Interviewer: The target is the Mos1 transposase HTH domain-containing protein from Trichuris suis, possibly just one domain of it: MENRVDVRFQQRAVIKFLFHEGVSSDEIHRRLLEVYKDDALSYPRVKFWIAEFRRGRESICDEPRSGRPIEAASNENVAAMNKMVLENRRIAIAEIMARTKLSCGTVESILRDHLRL

The starting antibody Fv, numbered sequentially along its heavy (H:) and light (L:) chains, is: VH: DVQLQESGPSLVKPSQTLSLTCSVTGDSISLYDWSWIRKFPGNRLEYMGYVDDGGGAVYNPSLKSRISITRDTSKNQYYLDLNSVTTEDTATYYCANNFGGYWGQGTLVTVSA VL: DIVLTQSPATLSVTPGNSVSLSCRASQSISDDLHWYQQKSHESPRLLIKYADELESGIPSRFRGRGRGTRFRLSINSVETEDFGMYFCQQMRTDVSTFGGGTKLEIK

A model of the two together, with the target as the first chain:
Amino acid sequence: MENRVDVRFQQRAVIKFLFHEGVSSDEIHRRLLEVYKDDALSYPRVKFWIAEFRRGRESICDEPRSGRPIEAASNENVAAMNKMVLENRRIAIAEIMARTKLSCGTVESILRDHLRL
Amino acid sequence: DVQLQESGPSLVKPSQTLSLTCSVTGDSISLYDWSWIRKFPGNRLEYMGYVDDGGGAVYNPSLKSRISITRDTSKNQYYLDLNSVTTEDTATYYCANNFGGYWGQGTLVTVSA
Amino acid sequence: DIVLTQSPATLSVTPGNSVSLSCRASQSISDDLHWYQQKSHESPRLLIKYADELESGIPSRFRGRGRGTRFRLSINSVETEDFGMYFCQQMRTDVSTFGGGTKLEIK
């Protein structure tokens, strides 16, 4: 059973992959509807992500909201994530976020900058 | 930052074509969908349609026979043409990115004899 | 067509009090709903995207919630600059639609 955060990030990753394959926005959305049904991102939302990836965006994370606390890459957070990655090298970003209560951007930063992944 | 600016006539006679230009700076129009929205007297907003990243257009069915939205990527501009206007087309016209974050300042177009 | 019904049409409030504005969709739109503020002679200003995501630069006294057909915009401790028109917009379908608006005015 997948939570909605995991399904949302899955779709963004799928959009990124299919966009780079040269698949059209209509076909990307059609495939998402077929697989995700009611949980599928809307066509305008799919078009937003395609446009962002076309501009060179690499991240599938949300942009920071105004007023949101800035999380630090603390030793505790880095150690917790390192343990999870060592236990499961295929662990999804959404699962790390759920277990650590860290934001998508913080998780991506730690994976890239501290765990060199 | 992305900025949008509407330009065109402020007065159009009935039965003529209303033609507006949106000039976009800070981003390429070929990357996104771009819409036209109008606000009638009495504060009712109507989504008119958009031009997509491939140059195709999607229109509000209520306007389909009268509306054309096109673009010129070399000028980074997109356009609204609304044919056969009546006084009921008097409104403030906005261009906007289709995701809602960037709007032009709006231009009031009055249709009167 | 997806019809958005906003209520009340007019809401009078004393500054410092809190309010909640309603937007109802004629069919499920998941969380594909935006909220805008529009003051006289200004362009619409995006406040909330996708039902509950606060737009950058918008004060945290604005909060959106809802999913499916029922949506709320809350303003905690209304300030004098908050008076004006509020619109919801559905972004579920290719041709978007707007609600009829709620006028927020001083009591």

Designer: All structures and binding effects here are computed, and only experiments could confirm them.

Interviewer: What does H:D53Y + L:R92H do?

Designer: Predicted binding holds steady. In CDR-H2, H:Asp53 trades its salt bridge with target Arg54 for tyrosine packing, which may compensate. CDR-L3 position 92 only grazes the target with either residue. The starting design remains the parent sequence.

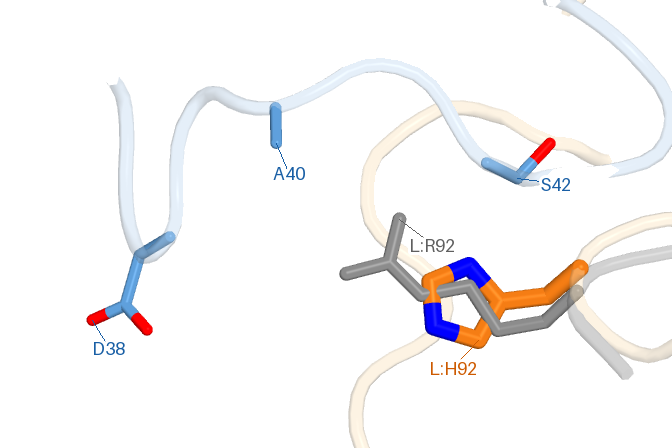
L:R92H near target Asp38, Ala40 and Ser42, with the old side chain gray, the new one orange and target residues blue. Here and below, any dashes link polar atoms that lie close in one sampled model; a bond that most other predictions lack is treated as absent in the text.

Interviewer: And H:Y50I + L:D52T?

Designer: Computed binding drops sharply, with no reliable placement on the target. H:Tyr50 in CDR-H2 only brushes target Tyr43, and L:Asp52 in CDR-L2 has no stable contact, so the contacts don't explain it.

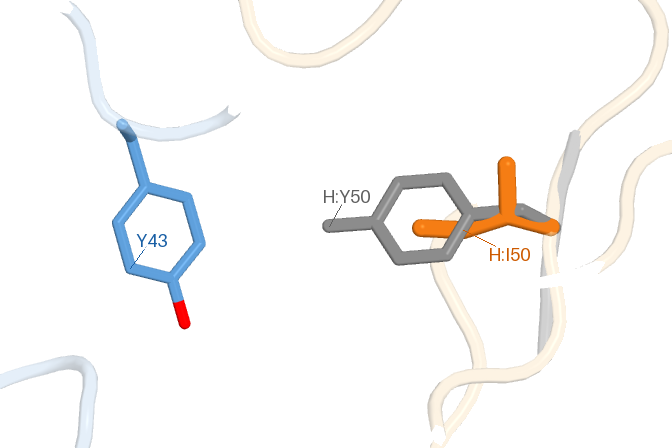
H:Y50I overlaid on the parent's pose, with target Tyr43.

Interviewer: What about H:Y32R + L:L54F?

Designer: It is a far poorer predicted binder, with an uncertain pose. H:Tyr32 in CDR-H1 rests against target Ala51 and Arg55 and hydrogen bonds to Glu52 and Arg55. An arginine there might repel Arg55. L:Leu54 in CDR-L2 has no lasting contact, but its edit could contribute.

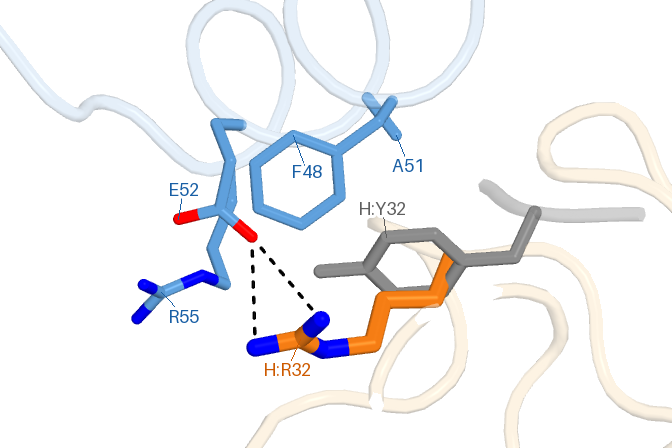
H:Y32R with target Phe48, Ala51, Glu52 and Arg55.

Interviewer: And the opposite charge, in H:Y32E + L:D52Y?

Designer: Predicted binding is again much weaker, and the pose unresolved. Perhaps either charge fits badly between target Glu52 and Arg55, though the bulky L:Tyr52 could also be responsible.

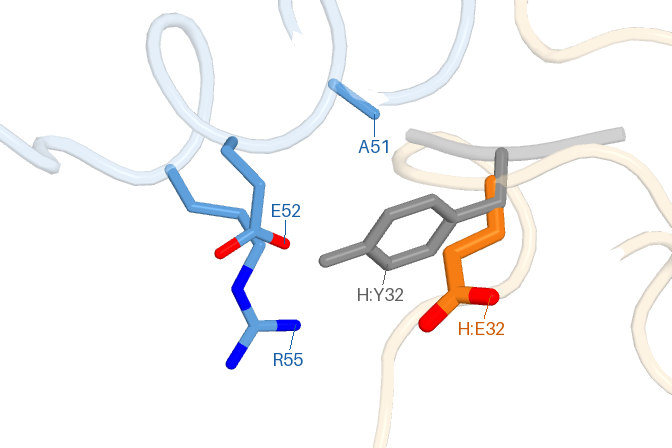
H:Y32E overlaid on the parent's pose, with target Ala51, Glu52 and Arg55.

Interviewer: How does H:D52T + L:D32G fare?

Designer: It is expected to hurt, and gives no dependable pose. H:Asp52 in CDR-H2 only skims target Lys47. L:Asp32 in CDR-L1 forms a salt bridge with target Arg45 that glycine cannot make, the likelier cost.

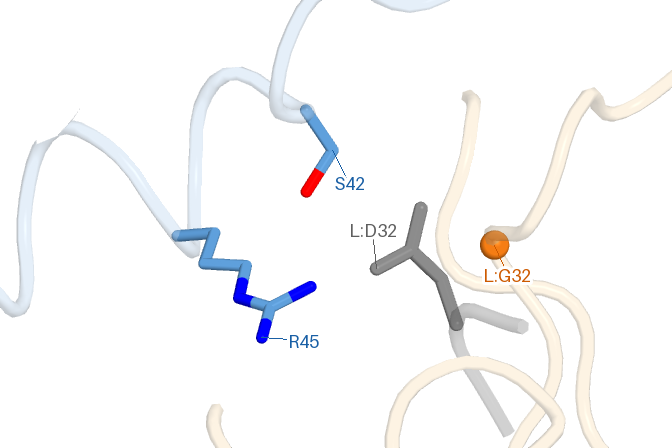
L:D32G with target Ser42 and Arg45.

Interviewer: What happens with L:D31L + L:D52Y?

Designer: Computed binding goes far down, leaving the placement uncertain. Leucine cannot replace the salt bridge from L:Asp31 in CDR-L1 to target Arg45. However, L:D52Y also appears in an earlier poor variant, so either edit may matter.

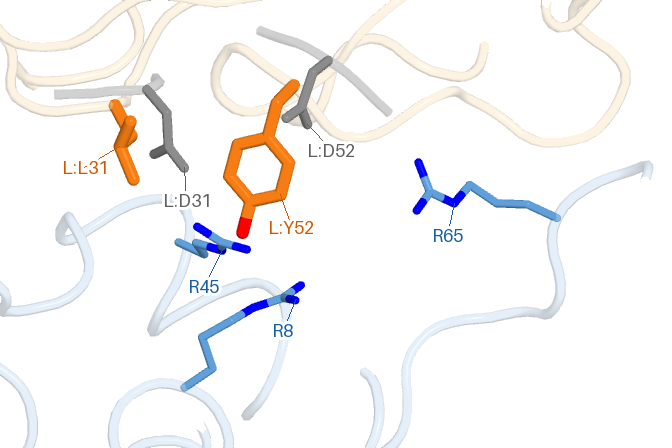
L:D52Y and L:D31L with target Arg8, Arg45 and Arg65.

Interviewer: And H:D27S + H:D33E?

Designer: Predicted binding is weaker, without a trustworthy pose. These CDR-H1 aspartates pair with target Arg55 and Lys47, respectively. Serine removes a charge, while glutamate keeps one but may reach too far.

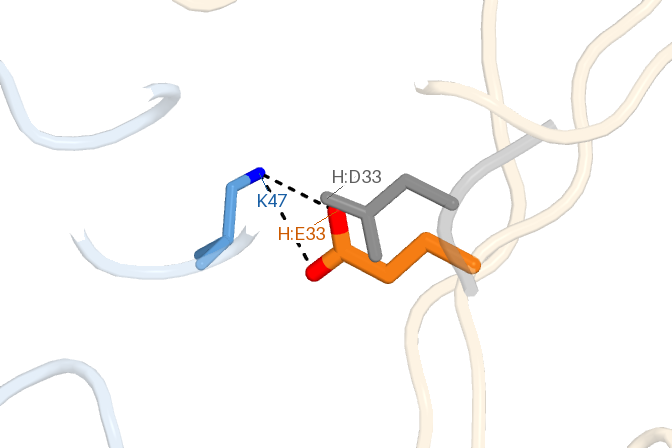
H:D33E with target Lys47.

Interviewer: What about H:L31I + L:D94S?

Designer: This is a better predicted binder and becomes the parent sequence. H:Leu31 in CDR-H1 lies against target Arg54 and Arg55. Isoleucine keeps the Arg55 packing and adds a backbone hydrogen bond to Arg54, which H:Asp53 now also leans on. In CDR-L3, serine loosens the contact with target Tyr43, and H:Tyr32 loses its bond to target Glu52. A closer fit around Arg54 may outweigh those losses.

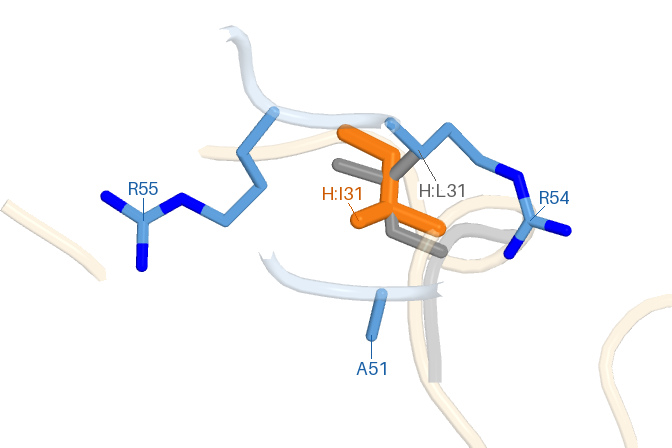
H:L31I with target Ala51, Arg54 and Arg55.

Interviewer: How about H:D52N + L:D32G?

Designer: Computed binding falls steeply, and no convincing pose emerges. H:Asp52 still only grazes target Lys47, whereas L:Asp32 now bonds to target Ser42 as well as Arg45. Glycine forfeits both side-chain interactions.

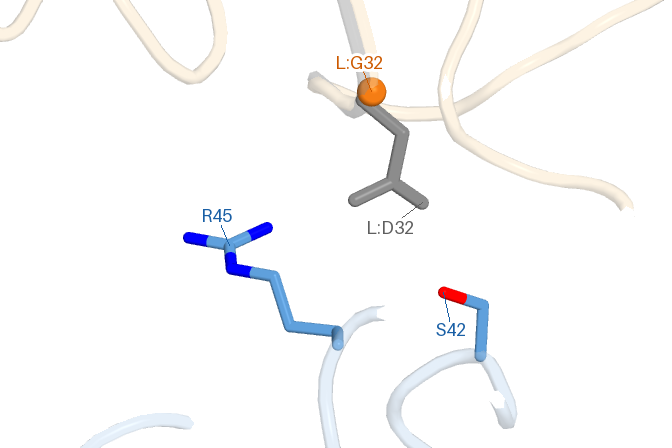
L:D32G overlaid on the parent's pose, with target Ser42 and Arg45.

Interviewer: And H:I31N + L:E53V?

Designer: It is a poorer predicted binder. Asparagine gives up the hydrogen bond and packing of H:Ile31, although H:Tyr32 regains target Glu52. In CDR-L2, valine still touches target Asp62 and removes the like-charge pairing of L:Glu53. That seems harmless, so I suspect the lost hydrophobic side chain in CDR-H1.

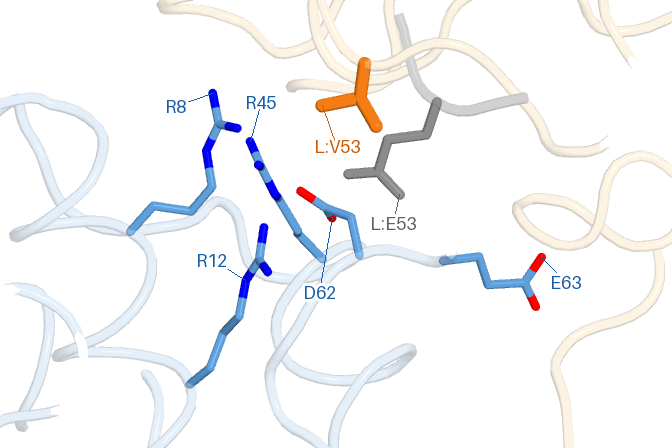
L:E53V with target Arg8, Arg12, Arg45, Asp62 and Glu63.

Interviewer: What does H:S30Q + L:D52N do?

Designer: Predicted binding barely moves. CDR-H1 position 30 brushes target Arg54 before and after, and L:Asn52 gains only a glancing contact with target Arg65.

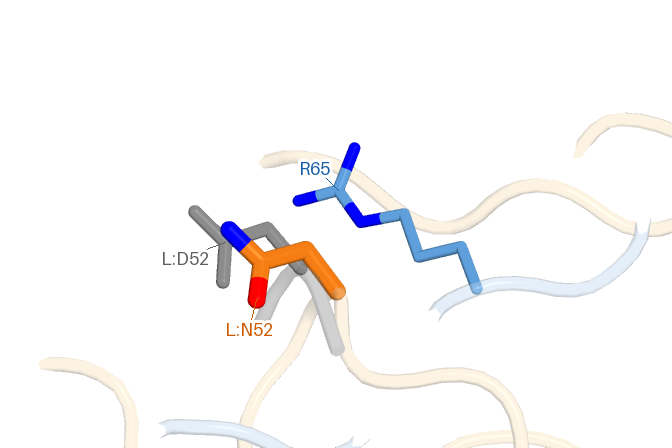
L:D52N with target Arg65.

Interviewer: And H:S30W + L:L54Q?

Designer: Computed binding stays about level. Even tryptophan merely skims target Arg54, and L:Gln54 sits against target Arg65 as leucine does in this parent. Both positions look peripheral.

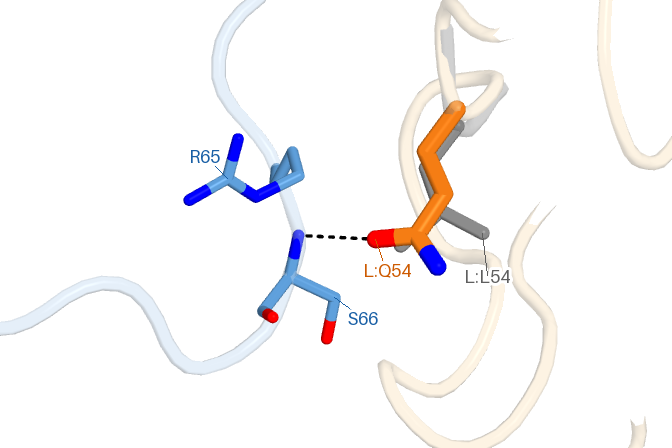
L:L54Q with target Arg65 and Ser66.

Interviewer: What about L:D32G + L:S56T?

Designer: It is expected to hurt badly, and the pose is unreliable. L:Ser56 in CDR-L2 has no steady contact. L:D32G lowers predicted binding with every partner edit, which points to its lost bonds with target Ser42 and Arg45.

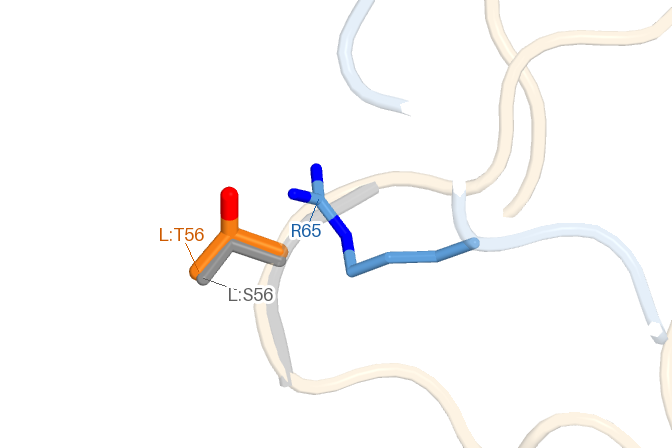
L:S56T overlaid on the parent's pose, with target Arg65.

Interviewer: How does H:Y32F + H:Y102H do?

Designer: Predicted binding is essentially unchanged. Without the hydroxyl, H:Phe32 loses the hydrogen bond to target Arg55 and nestles against Lys47, Phe48 and Ala51. H:Asp53 loses its packing on target Arg54, while L:Glu53 gains a salt bridge to target Arg12, so the changes may cancel. CDR-H3 position 102 stays out of contact.

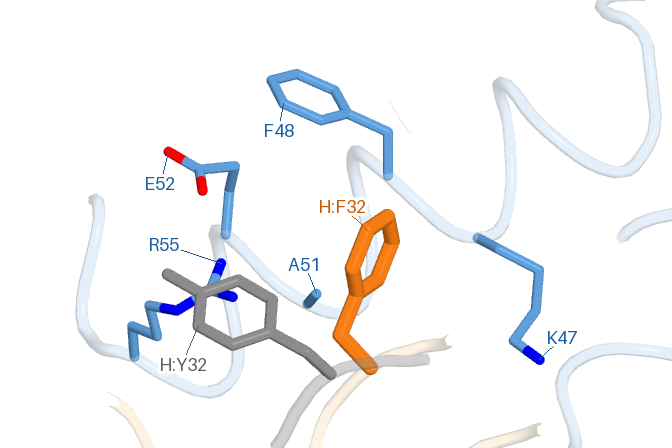
H:Y32F with target Lys47, Phe48, Ala51, Glu52 and Arg55.

Interviewer: And H:Y32S + L:E53R?

Designer: Computed binding goes up, making this the parent sequence. H:Ser32 only brushes target Ala51 and Arg55, so the ring appears dispensable. L:Arg53 turns a like-charge pairing with target Asp62 into a salt bridge, despite nearby Arg8 and Arg65. L:Asp52 gains a salt bridge to target Arg65 and a backbone hydrogen bond with Ser66. Either edit could drive the gain.

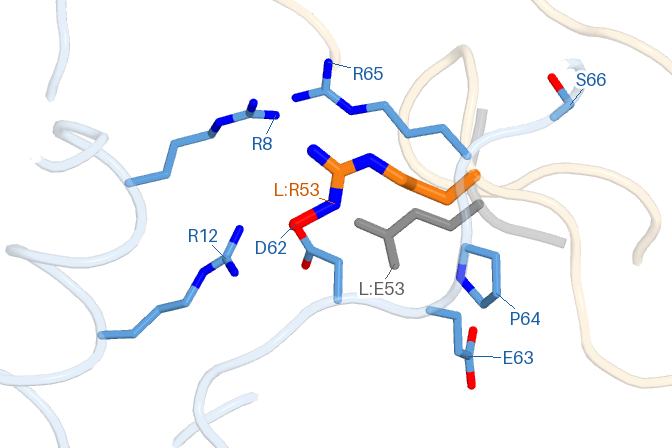
L:E53R with target Arg8, Arg12, Asp62, Glu63, Pro64, Arg65 and Ser66.

Interviewer: What happens with L:R53E + L:L54H?

Designer: It is a comparable predicted binder, so the parent sequence stays. The salt bridge to target Asp62 disappears, as do the new L:Asp52 contacts. L:His54 only grazes target Arg65, where leucine has a backbone bond to Pro64 and touches Ser66. These losses seem to cost little, which cautions against crediting L:Arg53 for the previous gain.

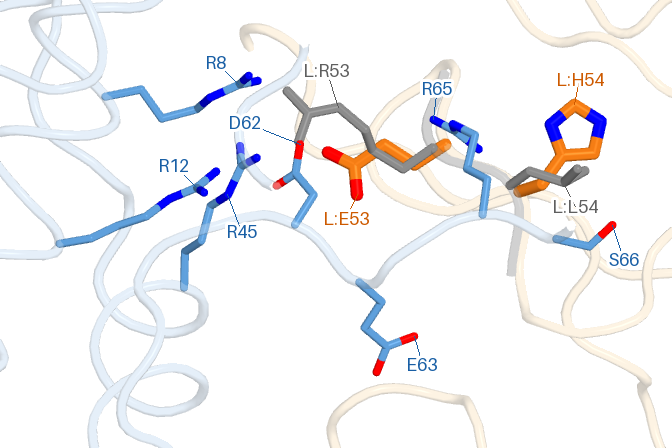
L:R53E and L:L54H with target Arg8, Arg12, Arg45, Asp62, Glu63, Arg65 and Ser66.

Interviewer: And H:F99W + L:S94R?

Designer: Predicted binding is stronger, and both edits are kept. In CDR-H3, tryptophan retains phenylalanine's packing on target Lys47 and Phe48, reaches Ala51 and hydrogen bonds to the Pro44 backbone. L:Arg94 replaces serine's faint contacts with a salt bridge to target Asp26 and packing against Tyr43. H:Ser32 now bonds to target Arg55, and L:Met91 to Ser42. Salt bridges from L:Lys49 to target Glu63 and L:Asp52 to Arg65 are lost. Both larger side chains plausibly contribute.

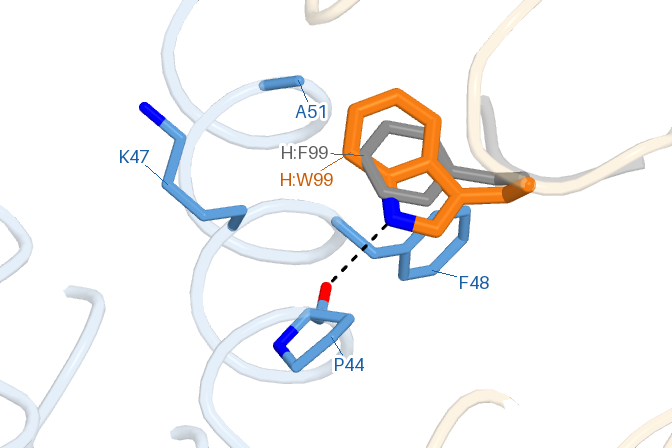
H:F99W with target Pro44, Lys47, Phe48 and Ala51.

Interviewer: Which design is best overall?

Designer: That one, a far better predicted binder than the start, with a confidently modelled interface. It carries H:L31I + H:Y32S + H:F99W + L:E53R + L:D94R: VH: DVQLQESGPSLVKPSQTLSLTCSVTGDSISISDWSWIRKFPGNRLEYMGYVDDGGGAVYNPSLKSRISITRDTSKNQYYLDLNSVTTEDTATYYCANNWGGYWGQGTLVTVSA VL: DIVLTQSPATLSVTPGNSVSLSCRASQSISDDLHWYQQKSHESPRLLIKYADRLESGIPSRFRGRGRGTRFRLSINSVETEDFGMYFCQQMRTRVSTFGGGTKLEIK

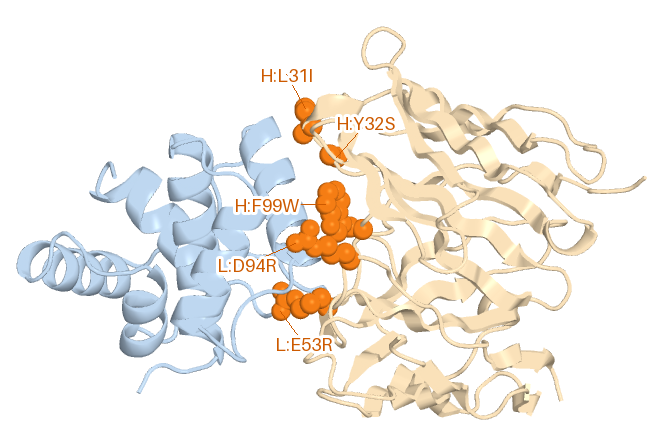
The final complex, with the target pale blue, the binder pale orange and side chains differing from the start as orange spheres.

Interviewer: What does this target want from a binder?

Designer: The predictions favor aspartates facing its basic helical surface: L:Asp31 and L:Asp32 at target Arg45, H:Asp33 and H:Asp53 at Lys47, H:Asp53 also at Arg54, and H:Asp27 at Arg55. Alongside these, they favor hydrophobic H:Ile31 against target Arg54 and Arg55, a large aromatic such as H:Trp99 over Phe48, and L:Arg94 reaching Asp26. Heavy position 32 accepts uncharged residues, small or aromatic, while contacts with the target loop around Asp62 look optional.

They disfavor removing the acids around target Arg45, especially L:Asp32, and possibly also a charge at heavy position 32, asparagine at heavy 31 or tyrosine at light 52. Because all edits come in pairs, each single-position preference remains an inference.